Target, a DUF1822 domain-containing protein from Cyanobacteriota: MNNEIDKNQQQEEMSSSTLFVFKGSQKDFYRMMSLFEAGELSDLLGIEVLDVGAIVESQLVAQPKVINLSQWFQNNFVEAIQEAWLTLEEVFGKSIRNPAFRSQAVKRAKSIQLGDRTVALILDIAPAENPEISTILGVYPIGSQTYLPENLKLNVYESEETLVELQAPLQSEGMIQELFFLPGEAFRIEVSLGDFKQIENFLLFPTR

Starting binder, a nanobody of 112 residues: EVQLVESGGGLVQAGGSLRLSCVASGIKIRVSTLAWYRQPPGNERDWVATIGVLRSAYADSVKGRFTVSRDNAKNTLYLQMNSLEPEDTATYYCWDRQNKIWGQGTLVTVSS

Predicted structure:
């Protein structure tokens, strides 16, 4: 959805103006603002620009909510449930096919709708050798589907760095990846199929 | 194939400083979580420090004295050790848990 700064700051929705969102630095914003204030931005872009504004990079459309995984270790799932991270039984029913299960892990799942397809994202976290946290990410079909959609992508980022890029081949029954993080690190998961994507943001804090 | 090669060990007086290097190949240090461990003579390997993409963490016994860092252009992990104590005497190793690769180790001896 909304994903964008309203270039037309008249607070009117869809029918009267178009919003474009650009990712850039603070310097890029000042450059665009300077062009706008000089009346040059409309000519440069070939459209009438009515207003220019900024979104803090952490507030771009890809960052709706950050889930605190330290709460999961304390058996506090209030925030997780509000963001539809449920038990594996709640997402898969009683017959769960998940090769990544570990008996001492805290794990939850979320149904992800990508167009007309739905898949399950599983996050399985456990202490590794101190101070590292083992994180297993899995994507699996749900319901009556045996296979993931072909070309479904699972990407994991930390800041602007790409840690993982997986893509489902034909007849894939799931995708799985283990990563290791430090307390206080944050990561972003992106599950996508064609033009559809879902972004999930996580943070670990030291427990106090 | 992932390989980790440590260097920079040697003999140093108590209170002195030393910098260890770990040159990596087959992985990009920029996006890796790597650790330093040490094995004192006759003892098991102990965790020293870990560097993630955005964070570093240290064992209580080395906090404030040791600093882990990296040089992405040289694909090299560093351990800066200051205010060394005889108890810091050990063979120091790089560790990549994801690929389960240890380096060969570099010996540090701290004399009183």

The site consists mainly of target strands, where the nonpolar L163 and F180 to L182 lie among the acidic E129, E132, E158, E161 and E185. A loop contributes P131. Numbering is sequential along each chain and follows no antibody scheme, and every mutation is in the binder. All structures and binding effects described here come from computation, not measurement.

The first step changes S to R at position 56, in CDR2, where serine only grazes target L182. In the prediction, the mutant looks about level with the starting design. Arginine makes the same marginal contact and finds no acidic partner, which probably explains the indifference. S56 stays.

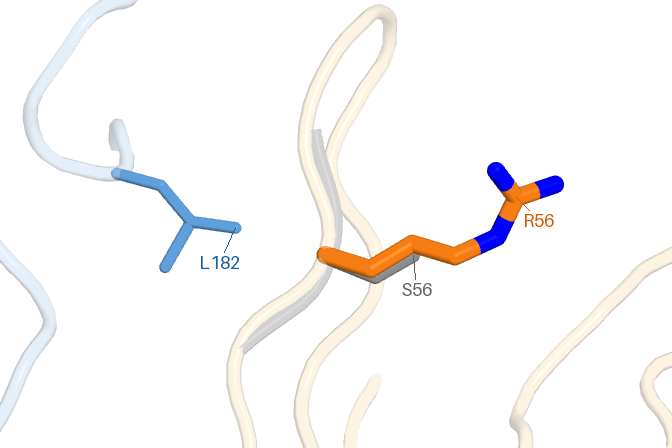
S to R at position 56 near target L182, with the old binder laid onto the new pose (old side chain gray, new one orange, target residues blue). Dashes in these pictures mark polar contacts in a single prediction; some don't hold up in repeat predictions, and the text doesn't count them.

The next step pairs A to P at position 35, in CDR1, with A to S at position 57, in CDR2. A35 lies at the fringe of target E132, and A57 rests on target L182. Predicted binding deteriorates sharply, and no reliable complex emerges. Proline may distort the backbone, or serine may suit the leucine poorly, but the effects cannot be separated. Both alanines stay.

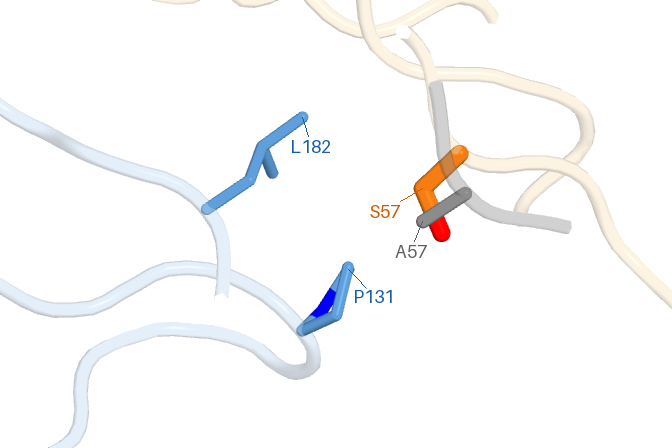
A to S at position 57, with target P131 and L182.

R to Q at position 97 alters a CDR3 residue that lies against target F180 and forms salt bridges with target E129 and E132. The mutation renders the binder far less potent in the prediction and is dropped. The variant cannot be placed with confidence, plausibly because a shorter, neutral side chain cannot replace the charge pairing.

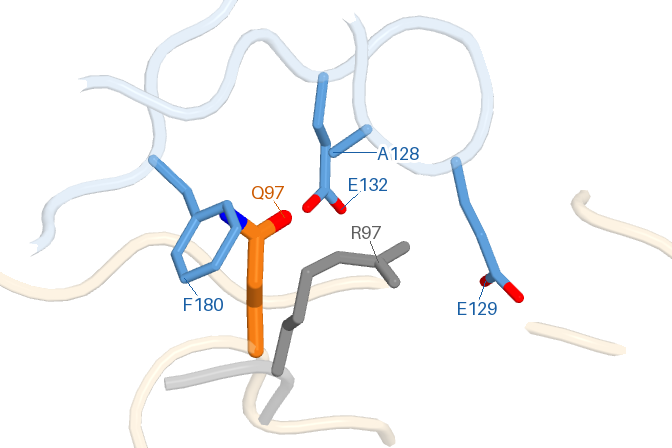
R to Q at position 97, laid onto the earlier pose, with target E129, E132 and F180.

T to A at position 33 replaces a CDR1 residue hydrogen bonded to the backbone of target F180. The resulting binder is predicted to be much weaker than the starting design, and its placement is uncertain. Alanine has no hydroxyl, so loss of that polar anchor is a likely cause. The mutation is discarded.

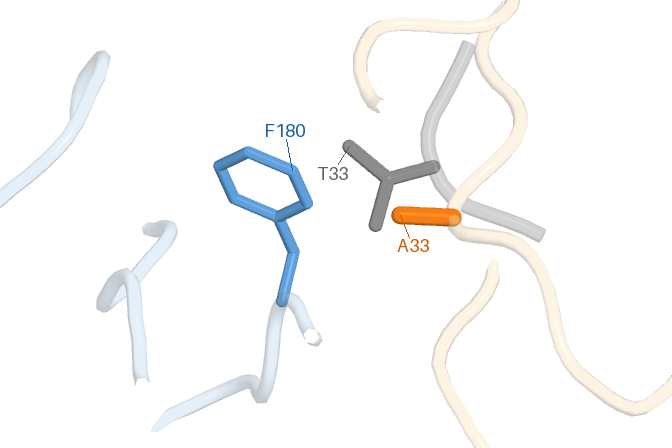
T to A at position 33, with target F180.

V to H at position 31 falls where CDR1 touches target E161 and L163. The modelled mutant looks like a large setback and is not kept. No dependable pose is found, and the imidazole ring may be too bulky for the space valine occupies.

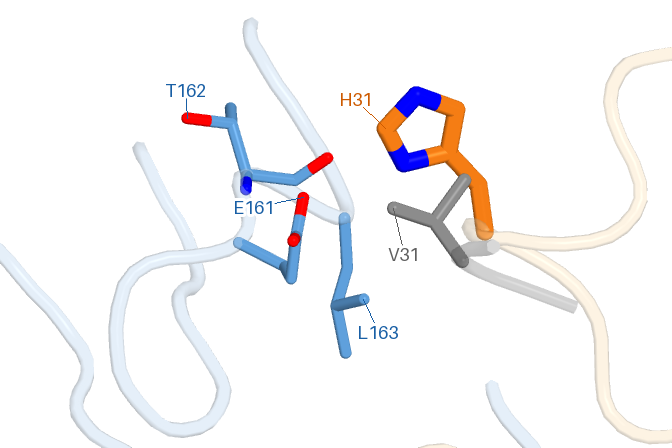
V to H at position 31, laid onto the earlier pose, with target E161, T162 and L163.

The following step combines V to T at position 31 with V to Y at position 53. V31 touches target E161 and L163, while V53, in CDR2, touches target E158 and E161 and bonds through its backbone to target E185. Predicted binding improves, and this becomes the best design so far. T31 keeps only L163. Y53 retains E158 and the backbone bond, leaves E161, and extends over target L163, F181 and E185, while binder L54 loses target S159. The ring probably buries more nonpolar surface, although this step isolates neither mutation.

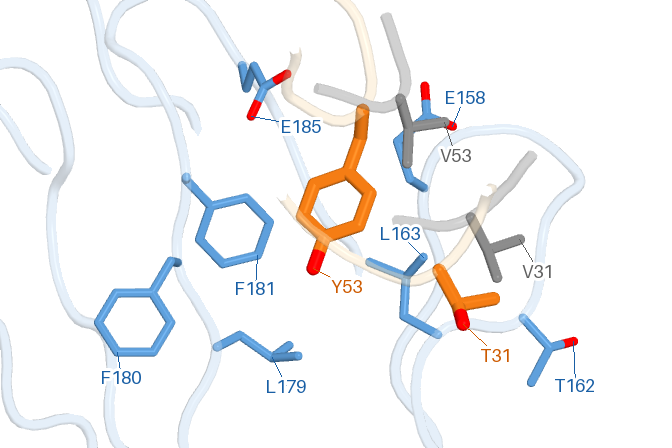
V to Y at position 53 and V to T at position 31, with target E158, L163, F181 and E185.

T to I at position 50 changes a CDR2 residue that now sits against target E132 and L182. The mutation is computed to make the binder less potent, so T50 stays. Isoleucine keeps both contacts and adds target P131, so the contacts alone do not explain the decline. Removing a hydroxyl beside a carboxylate may be unfavorable.

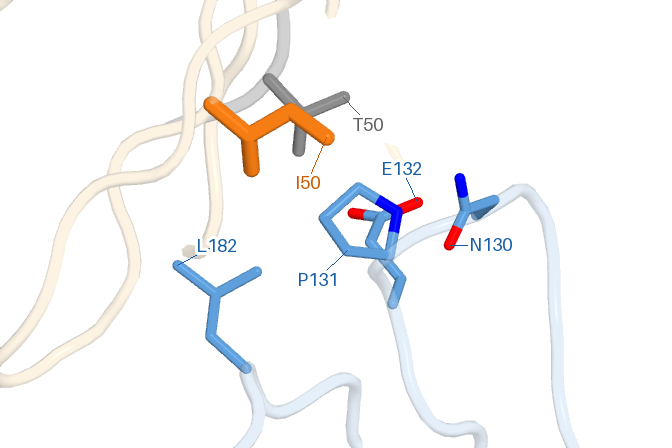
T to I at position 50, with target P131, E132 and L182.

T to H at position 50 replaces the same threonine beside target E132 and L182. This binder is predicted to be much weaker than the best design so far and is set aside. It has no well-defined pose. Together with the isoleucine result, this suggests little room for anything larger than threonine.

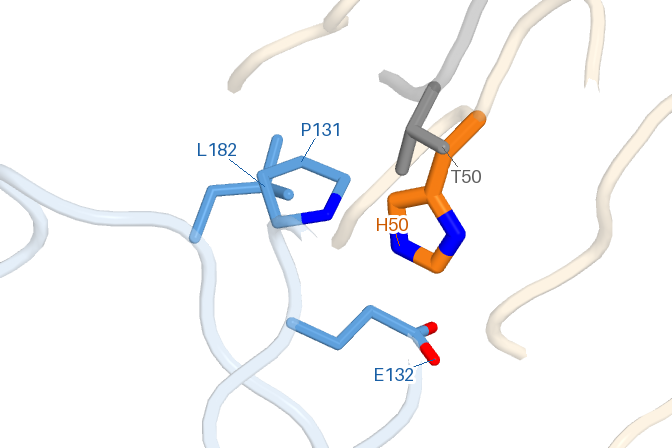
T to H at position 50, with target P131, E132 and L182.

T to Y at position 33 replaces a residue that touches target F180 and bonds to its backbone. The mutant looks like an improvement in predicted binding and is carried forward. Y33 spans target F180, F181 and L182 and hydrogen bonds to target E132. Binder T31 gains target E161, whereas binder T50 loses E132 and binder R97 loses its salt bridge to target E129. Broad nonpolar coverage with a new polar anchor appears to outweigh those losses, and alanine offers neither.

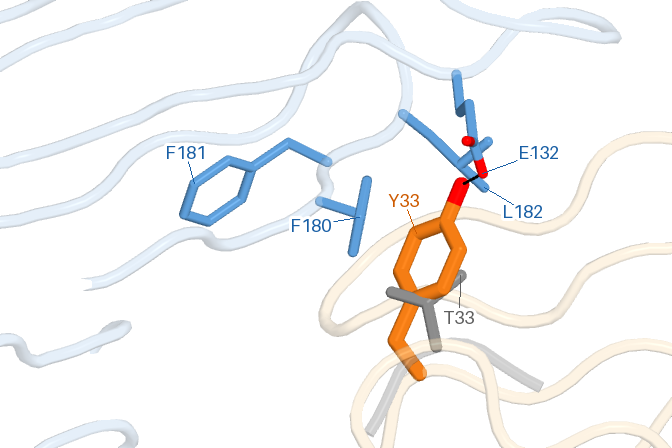
T to Y at position 33, with target E132, F180, F181 and L182.

L to H at position 54 affects a CDR2 residue that touches target E158 and E185 and bonds to the latter through its backbone. Predicted binding holds steady, and the mutation is not adopted. Histidine keeps the backbone bond and adds a hydrogen bond to E158, but no longer nestles against E185. The gain and loss may cancel.

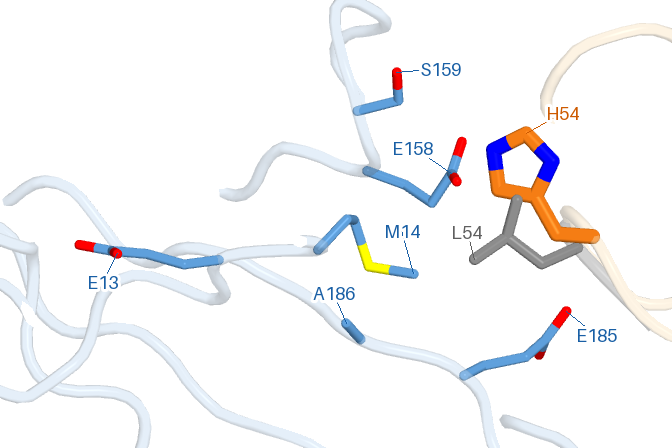
L to H at position 54, with target E158, S159 and E185.

Y to V at position 53 restores the starting residue where tyrosine meets target E158, L163, F181 and E185. The reversion renders the modelled binder far less potent, and Y53 stays. No trustworthy pose remains, which suggests that the ring is a major support. Valine does allow a pose in the starting design, so its effect probably depends on the residues at binder positions 31 and 33.

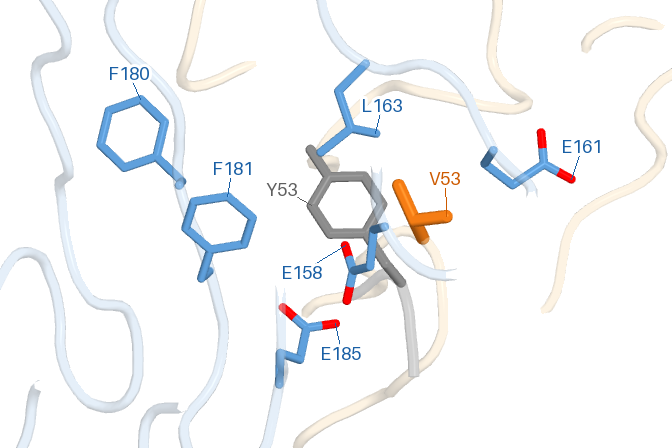
Y to V at position 53, with target E158, L163, F181 and E185.

A to V at position 57 enlarges a side chain now in contact with target P131 and L182. The valine binder is expected to be much weaker than the best design so far and is dropped. Its position on the target is unresolved. A methyl group may fit closely here, leaving no space for branching.

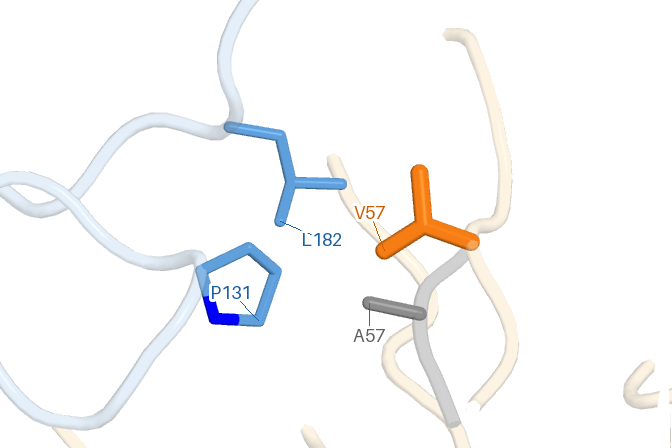
A to V at position 57, with target P131 and L182.

R to L at position 55 replaces a CDR2 residue lying along target L182, G184 and E185, with a hydrogen bond to the G184 backbone and another from its own backbone to E185. Computed binding is essentially unchanged, and R55 stays. Leucine loses L182 and the G184 bond, and binder L54 loses target E158. The backbone bond persists and may matter more than the charge.

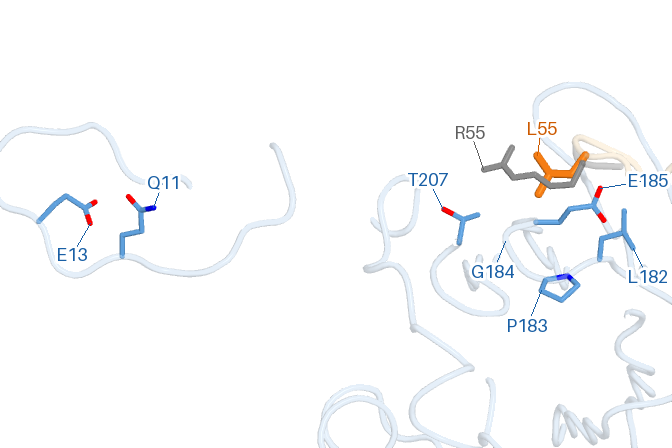
R to L at position 55, with target L182, G184 and E185.

L to S at position 54 shortens the residue that touches target E158 and E185. The mutant looks stronger in the prediction and becomes the best design so far. Serine retains only the backbone bond to E185, so the contacts do not account for the gain. A small polar group may simply suit these acidic surroundings better than leucine.

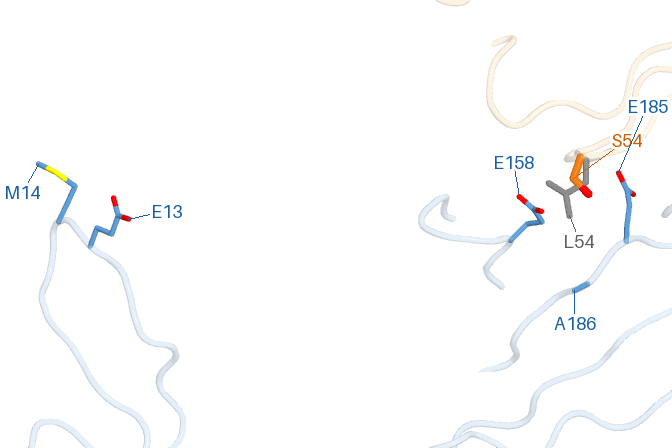
L to S at position 54, with target E158 and E185.

Another step joins G to K at position 52 with R to K at position 55, both in CDR2. G52 just brushes target L182 and E185, and R55 runs along target L182, G184 and E185. Predicted binding falls steeply, no convincing complex forms, and neither mutation is kept. Since position 55 tolerates leucine, crowding at the glycine is the likelier cause, though it is not tested alone.

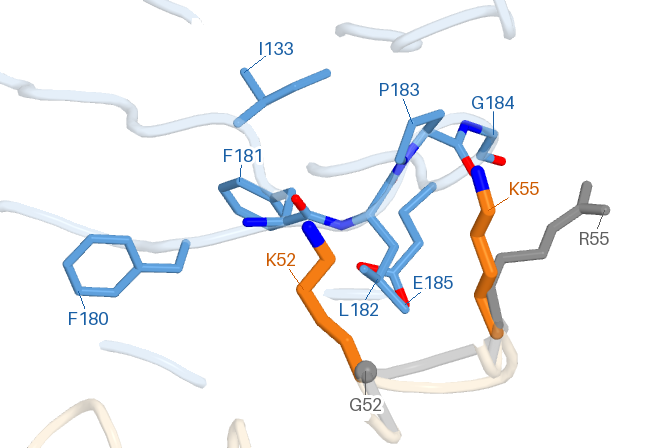
R to K at position 55 and G to K at position 52, laid onto the earlier pose, with target F180 through E185.

Y to W at position 53 is then combined with R to S at position 55. Y53 covers target E158, L163, F181 and E185, and R55 contacts target L182, G184 and E185. This binder is predicted to be much weaker than the best design so far and is discarded. Tryptophan keeps the tyrosine's partners and bonds to the backbone of target F180, while serine adds a bond to E185 but gives up L182 and G184. Binder T31 loses target E161, and binder Y33 loses its bond to target E132. The larger ring may displace CDR1, but either mutation could contribute.

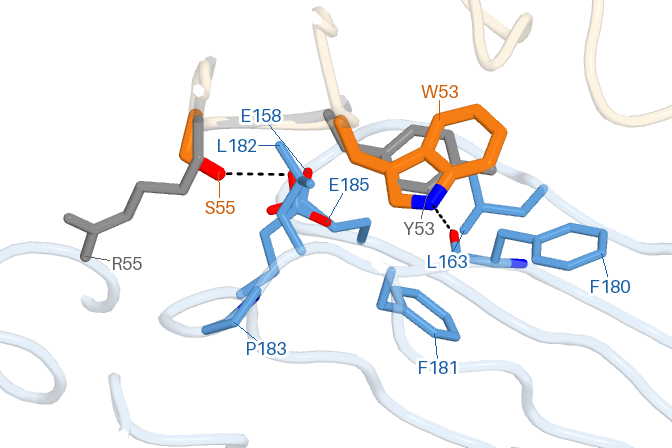
Y to W at position 53 and R to S at position 55, with target E158, L163, F180, F181 and E185.

R to N at position 55 again replaces the arginine along target L182, G184 and E185. The modelled mutant looks neither better nor worse, so R55 stays. Asparagine keeps L182 and E185 and bonds to the backbone of target P183 instead of G184, consistent with the charge being dispensable here.

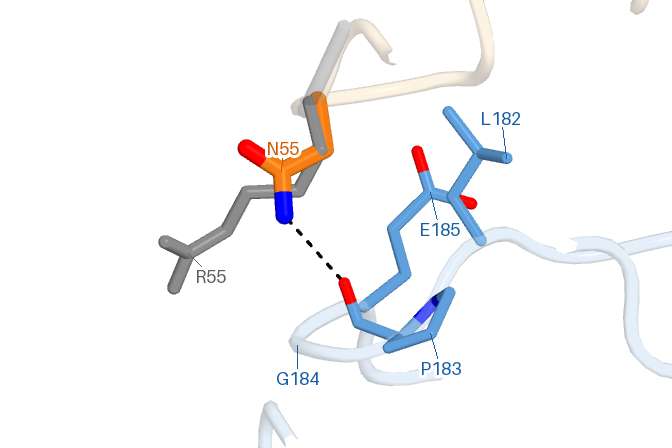
R to N at position 55, with target L182, P183, G184 and E185.

The best design overall carries V to T at position 31, T to Y at position 33, V to Y at position 53 and L to S at position 54. It is predicted to bind far better than the starting design, with a confidently modelled interface.

Final binder: EVQLVESGGGLVQAGGSLRLSCVASGIKIRTSYLAWYRQPPGNERDWVATIGYSRSAYADSVKGRFTVSRDNAKNTLYLQMNSLEPEDTATYYCWDRQNKIWGQGTLVTVSS

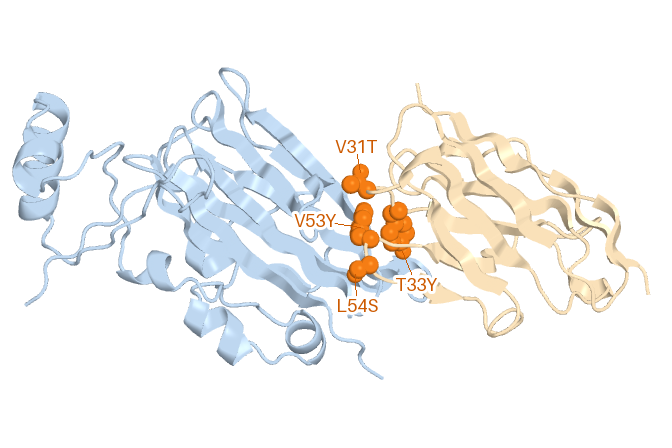
The final complex, with the target pale blue, the binder pale orange and side chains that differ from the start as orange spheres.

The predictions favor tyrosines at binder positions 33 and 53, which together cover target L163 and F180 to L182, with Y33 also bonding to target E132. They favor arginine at position 97, paired with the same glutamate, and a CDR2 backbone that bonds to target E185 from positions 53 to 55. Binder R30, Y37, W47 and Q98 also contact target E161, E129, P131 and E178, respectively, but are never varied.

Around this core, the predictions favor small side chains: threonine or possibly valine at position 31, threonine at 50, serine at 54 and alanine at 57. Position 55 accepts leucine or asparagine, and position 56 accepts arginine, without gain. The predictions disfavor histidine at 31, larger residues at 50 or 57, alanine at 33, a return to valine at 53 and glutamine at 97. Proline at 35, lysine at 52 and tryptophan at 53 also warrant caution, although each is seen only alongside a second mutation.